A minibinder against a DUF952 domain-containing protein

A proline, set in a loop just ahead of a short strand, marked the site studied here on a DUF952 domain-containing protein from Alphaproteobacteria. The binder was a helical protein of 87 residues. All structures and outcomes below came from computational prediction of the interface, and none was measured.

Target sequence: MERAFVYKLLTEEEWQAAESVGHAASALDQADGYIHLSTRAQLAETARRHFSGRGRIRLLEFDSAVLAPLRWEPSRGGDIFPHLYGPLEIGKAQAGWWLEPDKDGAPGLPEDLQ

Starting binder: SEEAERRLAERVERELRELFEEALEQQGDRFGLEEAESILRWAVVLLVRRYGPELENPAEVAERLLERMRERLEEIYEEARRRVAAR

The predicted pose of the binder on its target:
């Protein structure tokens, strides 16, 4: 349903770091004490707002049922976002894509993303 | 101080148990003791950073609390299981 899948966006540098250690965290995740994730509906705005102008972006899809503990909490701006209070192991991703920047520099979402 | 660290340890243990409760509610028996151990270091380090920023030596405090929480891990996990089961 709306919360069955959750998504992580990573810069190429963050992805390279994640590949070497097996788990992913942004600087914001480390500062806040939990992993910021997005729902499918939140992806386009998150990508545009926070990942524009950063080259190609790694997108990972996770079944929310394999991530725990997962809390659904207000984030900055007040909307409810999924937050993972543990390591985000990249080997648990069920799909991944490279998002190429469009003409405005925003990451383009893949057509096969459901 | 030792008193401040003790209060932090109590808070970290409580927050850790609550995280285990949530994970048990979400995953049931898929979240066993091995899974609880796998998130332990992450949780302790982050909780110390979140709740202990005024500490003189937060990295050193995190290591001490991690050892304490590791020693108590099974007790904390089983209490979380009991609380979830009682709902």
């Amino acid at each position: 349903m709306e919360r069955a899948f959750v998504y992580k966006l990573l810069t190429e540098e963050e992805w390279q770091a994640a590949e070497s250690v097996g788990h992913a965290a942004s600087a914001l995740d480390q500062a806040d004490g939990y992993i910021h994730l997005s729902t499918r509906a939140q992806l386009a705005e998150t990508a545009r707002r926070h990942f524009s102008g950063r080259g190609r972006i790694r997108l990972l899809e996770f079944d929310s049922a394999v991530l725990a503990p997962l809390r659904w909490e207000p984030s900055r701006g007040g909307d409810i976002f999924p937050h993972l209070y543990g390591p985000l192991e990249i080997g648990k991703a069920q799909a991944g894509w490279w998002l190429e920047p469009d003409k405005d520099g925003a990451p383009g979402l893949p057509e096969d993303l459901q | 101080s030792e008193e401040a660290e003790r209060r932090l340890a109590e808070r970290v243990e409580r927050e850790l148990r609550e995280l285990f409760e949530e994970a048990l509610e979400q995953q049931g028996d898929r979240f066993g003791l091995e899974e609880a151990e796998s998130i332990l270091r992450w949780a302790v380090v982050l909780l110390v950073r979140r709740y202990g920023p005024e500490l003189e030596n937060p990295a050193e405090v995190a290591e001490r609390l991690l050892e304490r929480m590791r020693e108590r891990l099974e007790e904390i996990y089983e209490e979380a299981r009991r609380r979830v089961a009682a709902r």

That proline was the target's P69. The binder's first helix lay along it and its neighbours from A65 to R71, while the second helix reached the target's loops around G33 and P87. Each round edited the template, meaning the best design up to that point, and was judged against it.

Round 1. Once Q26->N was introduced, the predicted interaction with the target weakened sharply. In helix 1, Q26 had rested against the target's L70 and hydrogen-bonded to its backbone. The variant could not be placed with confidence. Asparagine carries the same amide on a chain one carbon shorter, so it may have lacked the reach.

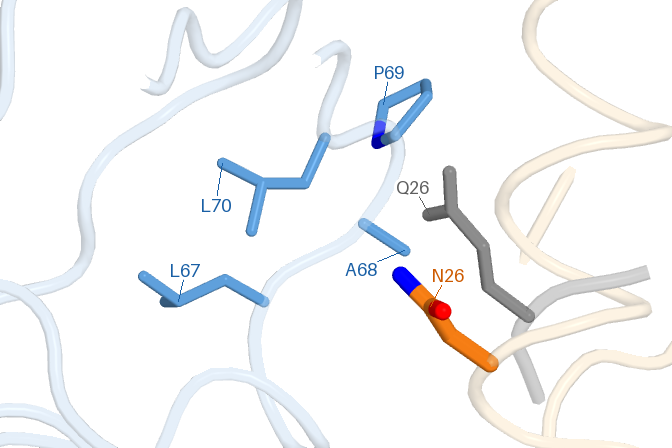
Q26->N beside target residues L67, A68, P69 and L70, with the old side chain gray, the new one orange and the target's residues blue. In every panel, a dashed line is a polar contact in that particular model; the text follows the consensus of the predictions, so the two can differ.

Round 2. When the binder underwent L46->V, its complex was predicted to form much more readily. Both side chains at this helix 2 position lay against the target's G33. Glycine leaves its backbone exposed, and the shorter valine perhaps let the helix settle more comfortably over it. Elsewhere, binder E22 stopped packing against target R71. V46 was carried into the template.

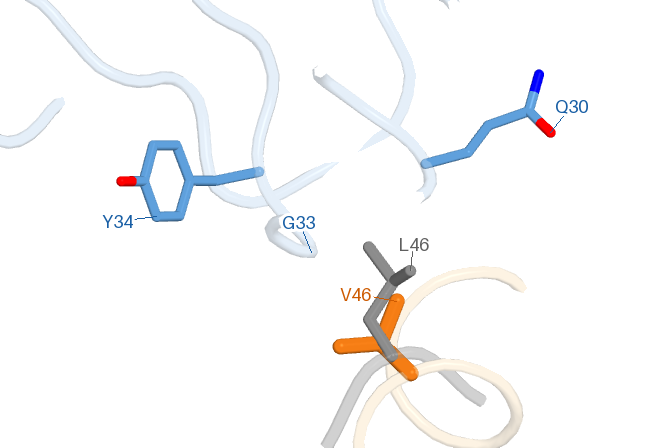
L46->V near target residues Q30, G33 and Y34.

Round 3. For the E56->P variant, the computed affinity declined steeply. Neither residue at this binder loop position made steady contact with the target, and binder E22 even regained its packing on target R71, so the contacts did not explain the loss. Proline restricts backbone angles and may have strained the loop.

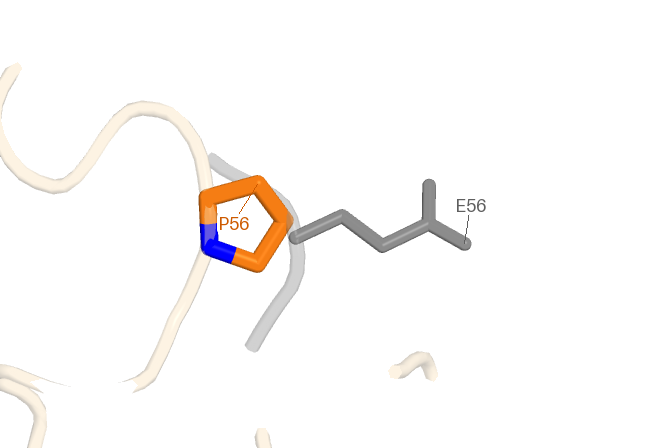
E56->P, with no target residue close enough to draw.

Round 4. Computationally, the binder carrying Q27->K bound far less favorably than the template. Q27, in helix 1, had hydrogen-bonded to the backbone of target A65 and leaned on target A68. The lysine variant had no reliable docked position. A neutral amide can both donate and accept hydrogen bonds, whereas lysine only donates and brings a charge, which may have suited this stretch poorly.

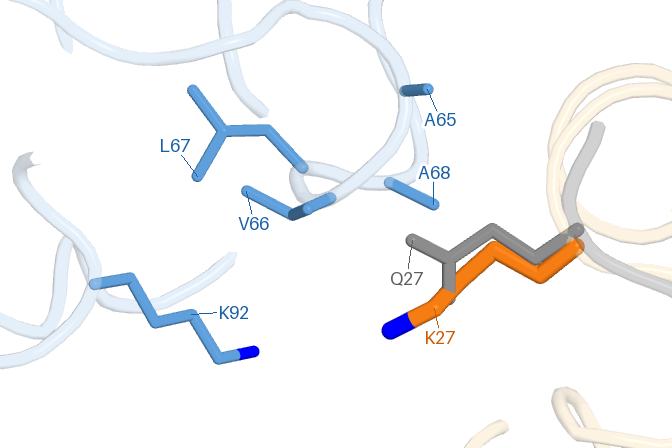
Q27->K near target residues A65, V66, L67, A68 and K92.

Round 5. Relative to the template, E63->R seemed to favor complex formation in the model. This helix 3 position had no steady target contact before or after, and the only change in contacts was that binder I39 ceased packing on target P69. The charge reversal may have acted through the binder's own fold or through long-range electrostatics. R63 was retained.

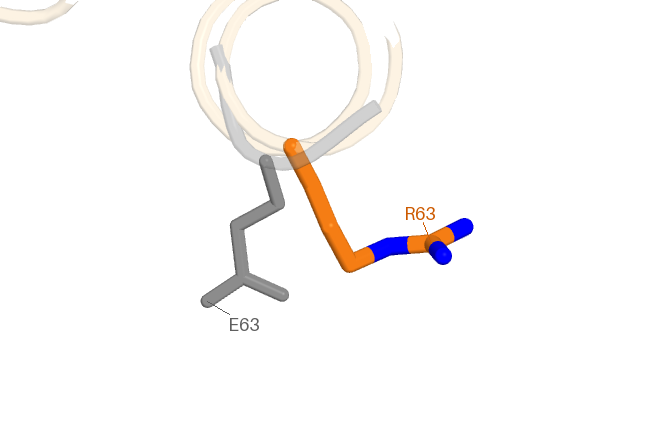
E63->R, with no target residue within drawing distance.

Round 6. With L19->M in place, the modelled interaction became much weaker. L19, in helix 1, had nestled against the target's P69 and Y85, two rings well suited to a hydrophobic partner. The methionine variant yielded no trustworthy complex. Methionine is also hydrophobic, but it is unbranched and flexible, which suggested that leucine's shape mattered.

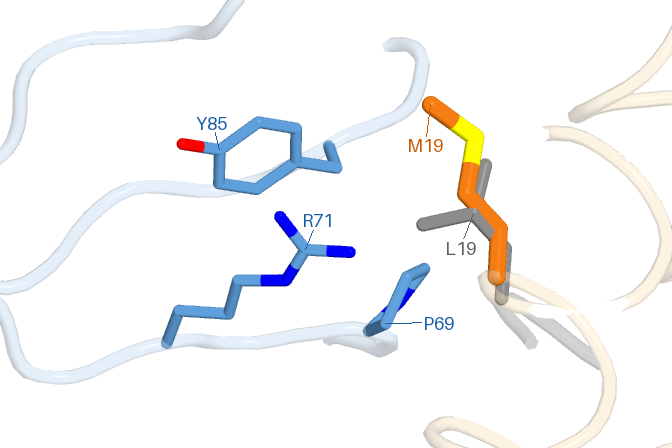
L19->M beside target residues P69, R71 and Y85.

Round 7. After R50->L, the complex was expected to form about as readily as before. R50, in helix 2, had hydrogen-bonded to the backbone of target D32, whereas leucine only grazed the target's A31, D32 and G33. That hydrogen bond therefore appeared dispensable, at least with a neutral replacement. The template kept R50.

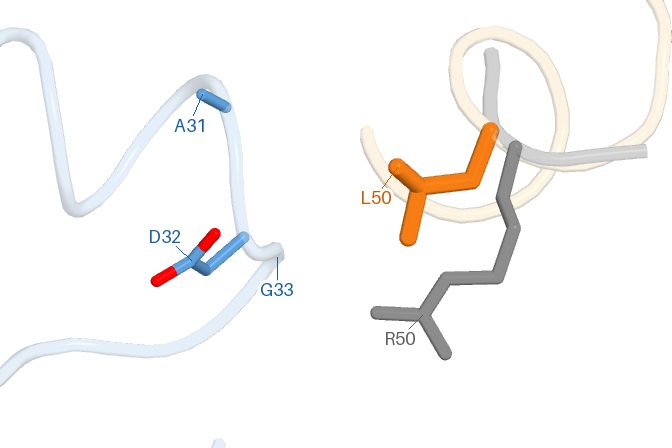
R50->L near target residues A31, D32 and G33.

Round 8. For A23->L/R49->N, the predicted affinity fell greatly. In helix 1, A23 had fitted against the target's A68 and P69, and in helix 2, R49 had hydrogen-bonded to the backbone of target Q30. No dependable pose emerged for the variant. Leucine may have crowded a space sized for a methyl group, or asparagine may have been too short for the hydrogen bond. The two effects could not be separated.

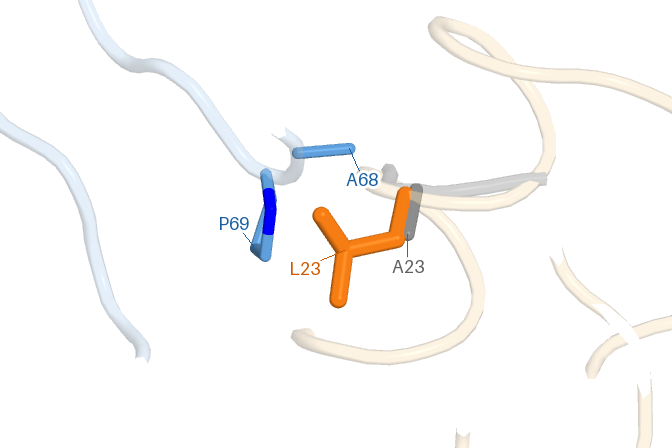
A23->L beside target residues A68 and P69, with the variant laid onto the earlier design's pose.

Round 9. In the computed comparison, E22->L/E67->A bound less favorably than the template. E22, in helix 1, had formed a salt bridge with target R71, and leucine replaced this with packing on the target's P69 and R71. Binder Q26 also lost its packing on that proline. Position 67, in helix 3, made no steady target contact in either form. The missing charge pair was a plausible cause, although neither edit was tested alone.

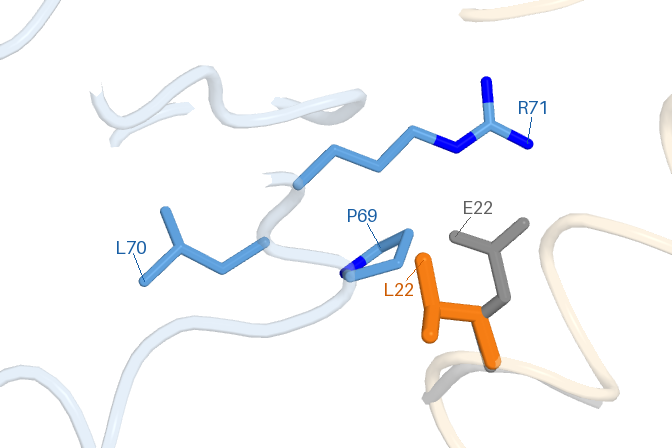
E22->L near target residues P69, L70 and R71.

Round 10. R30->F appeared to disfavor formation of the predicted complex. The arginine, in the loop after helix 1, had only brushed target A65, and phenylalanine found no lasting contact. So light a touch explained little, but a flexible polar side chain may have suited this edge of the interface better than an aromatic ring.

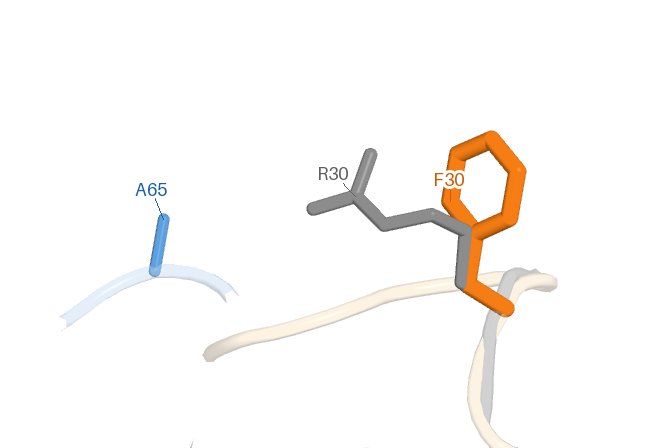
R30->F near target residue A65.

Round 11. Once F20->L/P53->K was introduced, the predicted interaction strengthened. Position 20 lay in helix 1 and position 53 in the loop after helix 2, and neither engaged the target steadily before or after. The benefit was presumably indirect, perhaps through helix packing or loop geometry, and could not be assigned to either edit. Both joined the template.

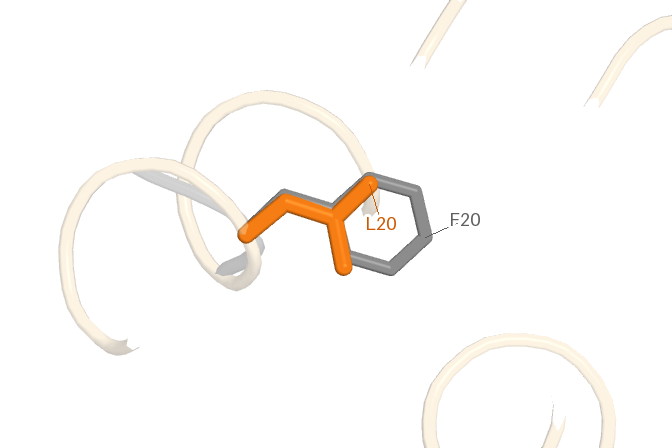
F20->L, with no target residue near enough to show.

Round 12. When the binder underwent N57->D, its complex was predicted to form about as readily as the template's. Neither residue at this loop position had a steady partner on the target. Aspartate is close to asparagine in shape, and its added charge was apparently tolerated there. The template was unchanged.

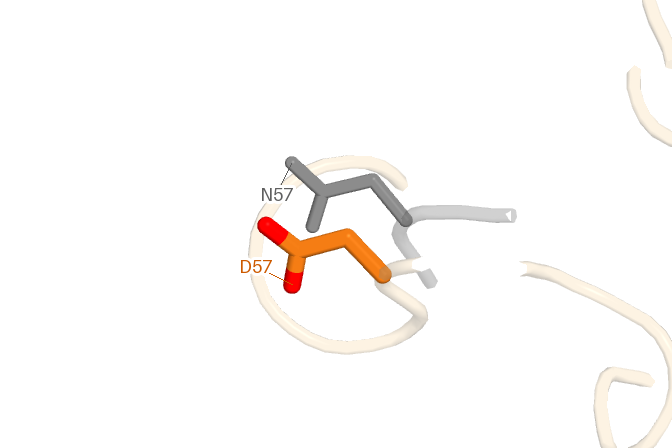
N57->D, with no target residue close enough to draw.

Round 13. For the Q27->K/S38->G variant, the modelled affinity declined. In this template, Q27 hydrogen-bonded to the backbone of the target's A65 and V66 and rested on A68. Lysine instead bonded to the backbone of the target's S64, A65 and L67 and packed on A65, L67 and A68. In helix 2, S38 had skimmed the target's P87 and E89, while glycine skimmed only P87. Lysine's wider spread of contacts did not bring a better result, though glycine, a poor helix former, may also have carried a cost.

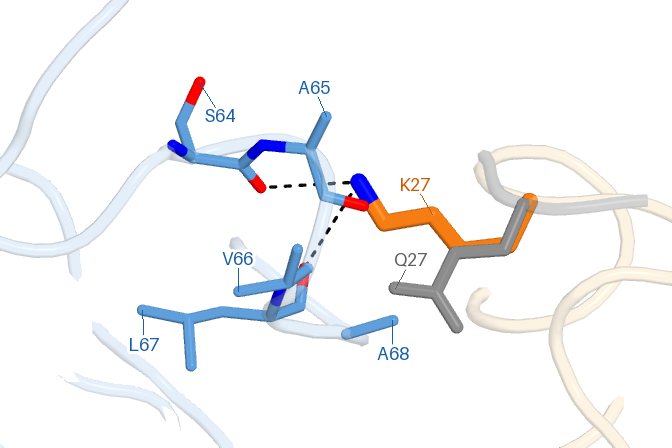
Q27->K among target residues S64, A65, V66, L67 and A68.

Round 14. Computationally, the binder carrying Q27->H/S38->G bound much less favorably than the template. Histidine hydrogen-bonded to the backbone of the target's A65 and L67 and lay along A65 through A68, while binder G38 again just reached target P87. This variant differed from the previous one only at position 27, so histidine appeared the poorer substitute. Its rigid ring, like lysine, failed to reproduce glutamine's bond to target V66.

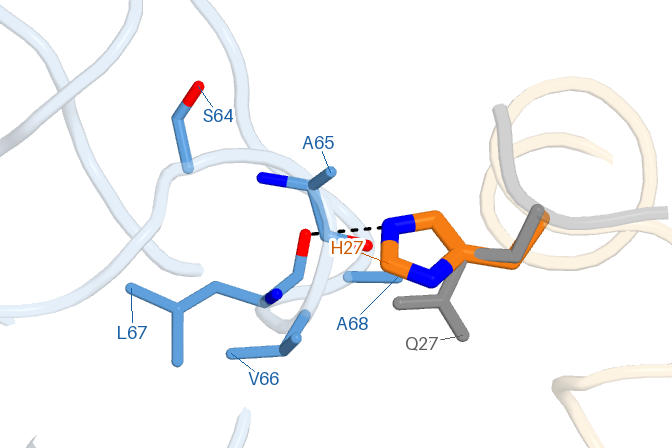
Q27->H among target residues S64, A65, V66, L67 and A68.

Round 15. Relative to the template, Q26->Y/I39->G was predicted to disfavor complex formation strongly. Q26 had packed on target P69 and bonded to the backbone of target L70. I39, in helix 2, had lightly touched the target's A68, P69 and Y85 through P87. The variant's position on the target was uncertain. Tyrosine removed the amide and added bulk, while glycine may have left a gap and loosened the helix, so either could have been responsible.

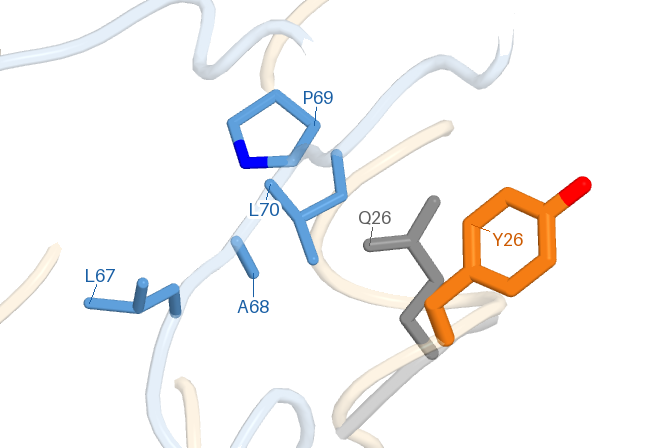
Q26->Y beside target residues L67, A68, P69 and L70, with the variant superimposed on the earlier design's pose.

Round 16. With W42->Y introduced, the computed interaction weakened greatly. From helix 2, W42 had spanned two target loops, covering G33 and Y34 on one and Y85, G86 and P87 on the other. Tyrosine held only the second loop, and new packing of binder S38 on target P87 did not compensate. Bridging both loops seemed to need tryptophan's broad double ring.

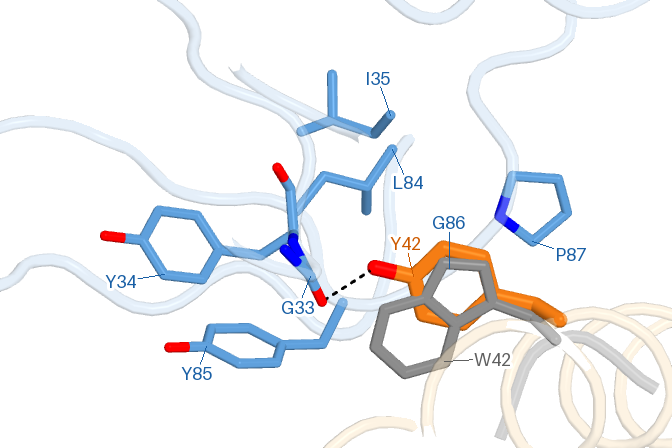
W42->Y among target residues G33, Y34, I35, L84, Y85, G86 and P87.

Round 17. After R50->D, the complex was expected to form far less readily. The hydrogen bond to the backbone of target D32 disappeared and aspartate made no steady contact, although binder Q26 gained packing on target L70. Leucine had given up the same bond at little cost in round 7. The likelier trouble was therefore a negative charge near the acidic D32, or aspartate's poor fit to a helix.

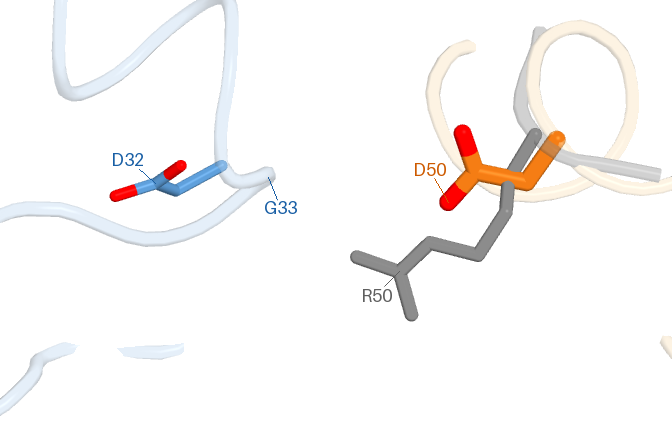
R50->D near target residues D32 and G33.

Round 18. For Q27->K, made alone on the current template, the predicted affinity declined. Lysine packed on the target's V66 and A68, but it lost glutamine's backbone hydrogen bonds and lay close to the like-charged target K92. Across three rounds, lysine had been modelled inconsistently and had always fared worse. This result also showed that it did so without the S38->G of round 13.

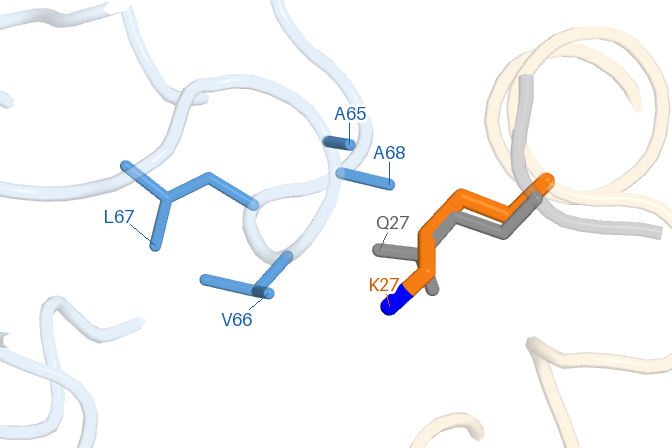
Q27->K near target residues A65, V66, L67 and A68.

Round 19. In the model, L19->W/F31->L bound far less favorably than the template. Tryptophan kept leucine's contact with target Y85 but lost P69, and binder loop position 31 lost its faint touch on target A68. Other contacts shifted too. Binder E22 gained packing on the target's P69 and R71, binder Q27 lost its bond to target V66, and binder W42 exchanged target Y85 for A25. The large ring may have displaced the helices, although the two edits were not separated.

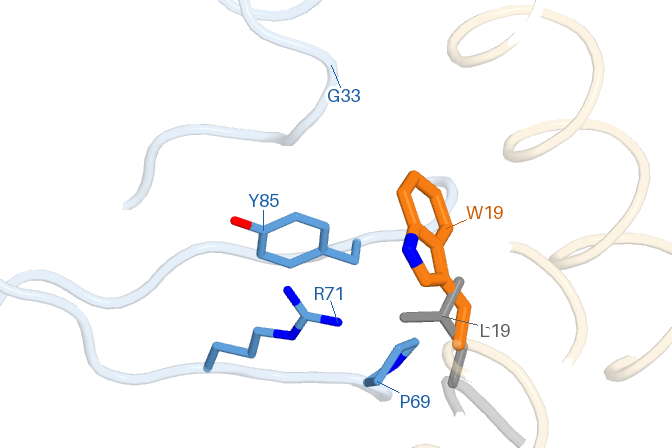
L19->W near target residues G33, P69, R71 and Y85.

The best design overall was the template from round 11, which carried F20->L/L46->V/P53->K/E63->R. It was predicted to bind far better than the starting binder, with a confidently modelled interface. Of its edited positions, only 46 made steady contact with the target.

Final binder: SEEAERRLAERVERELRELLEEALEQQGDRFGLEEAESILRWAVVVLVRRYGKELENPAEVARRLLERMRERLEEIYEEARRRVAAR

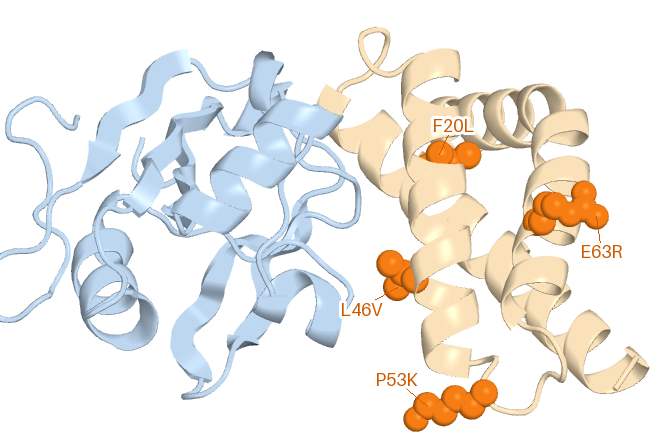
The whole final complex, with the target pale blue, the binder pale orange and the side chains that differ from the start as orange spheres.

Taken together, the predictions favored a close fit around the target's P69. On binder helix 1, that meant leucine at 19 against P69 and Y85, and glutamines at 26 and 27 to hydrogen-bond with the target backbone at L70 and at A65 and V66. A small residue at 23 and an acidic one at 22, opposite target R71, also looked preferable, although that evidence came from paired edits. In the following loop, binder R30 reached the backbone of target A65 in the final model and was preferred to phenylalanine.

On binder helix 2, the predictions favored tryptophan at 42 to bridge the target's two loops, a compact valine at 46 over target G33, and arginine or leucine at 50 near target D32. They disfavored methionine at binder position 19, a shorter amide at 26, lysine or histidine at 27, a smaller ring at 42, aspartate at 50 and proline at 56. Positions away from the interface could also shift the predicted binding in either direction, and extra contacts alone were no guarantee of a better design.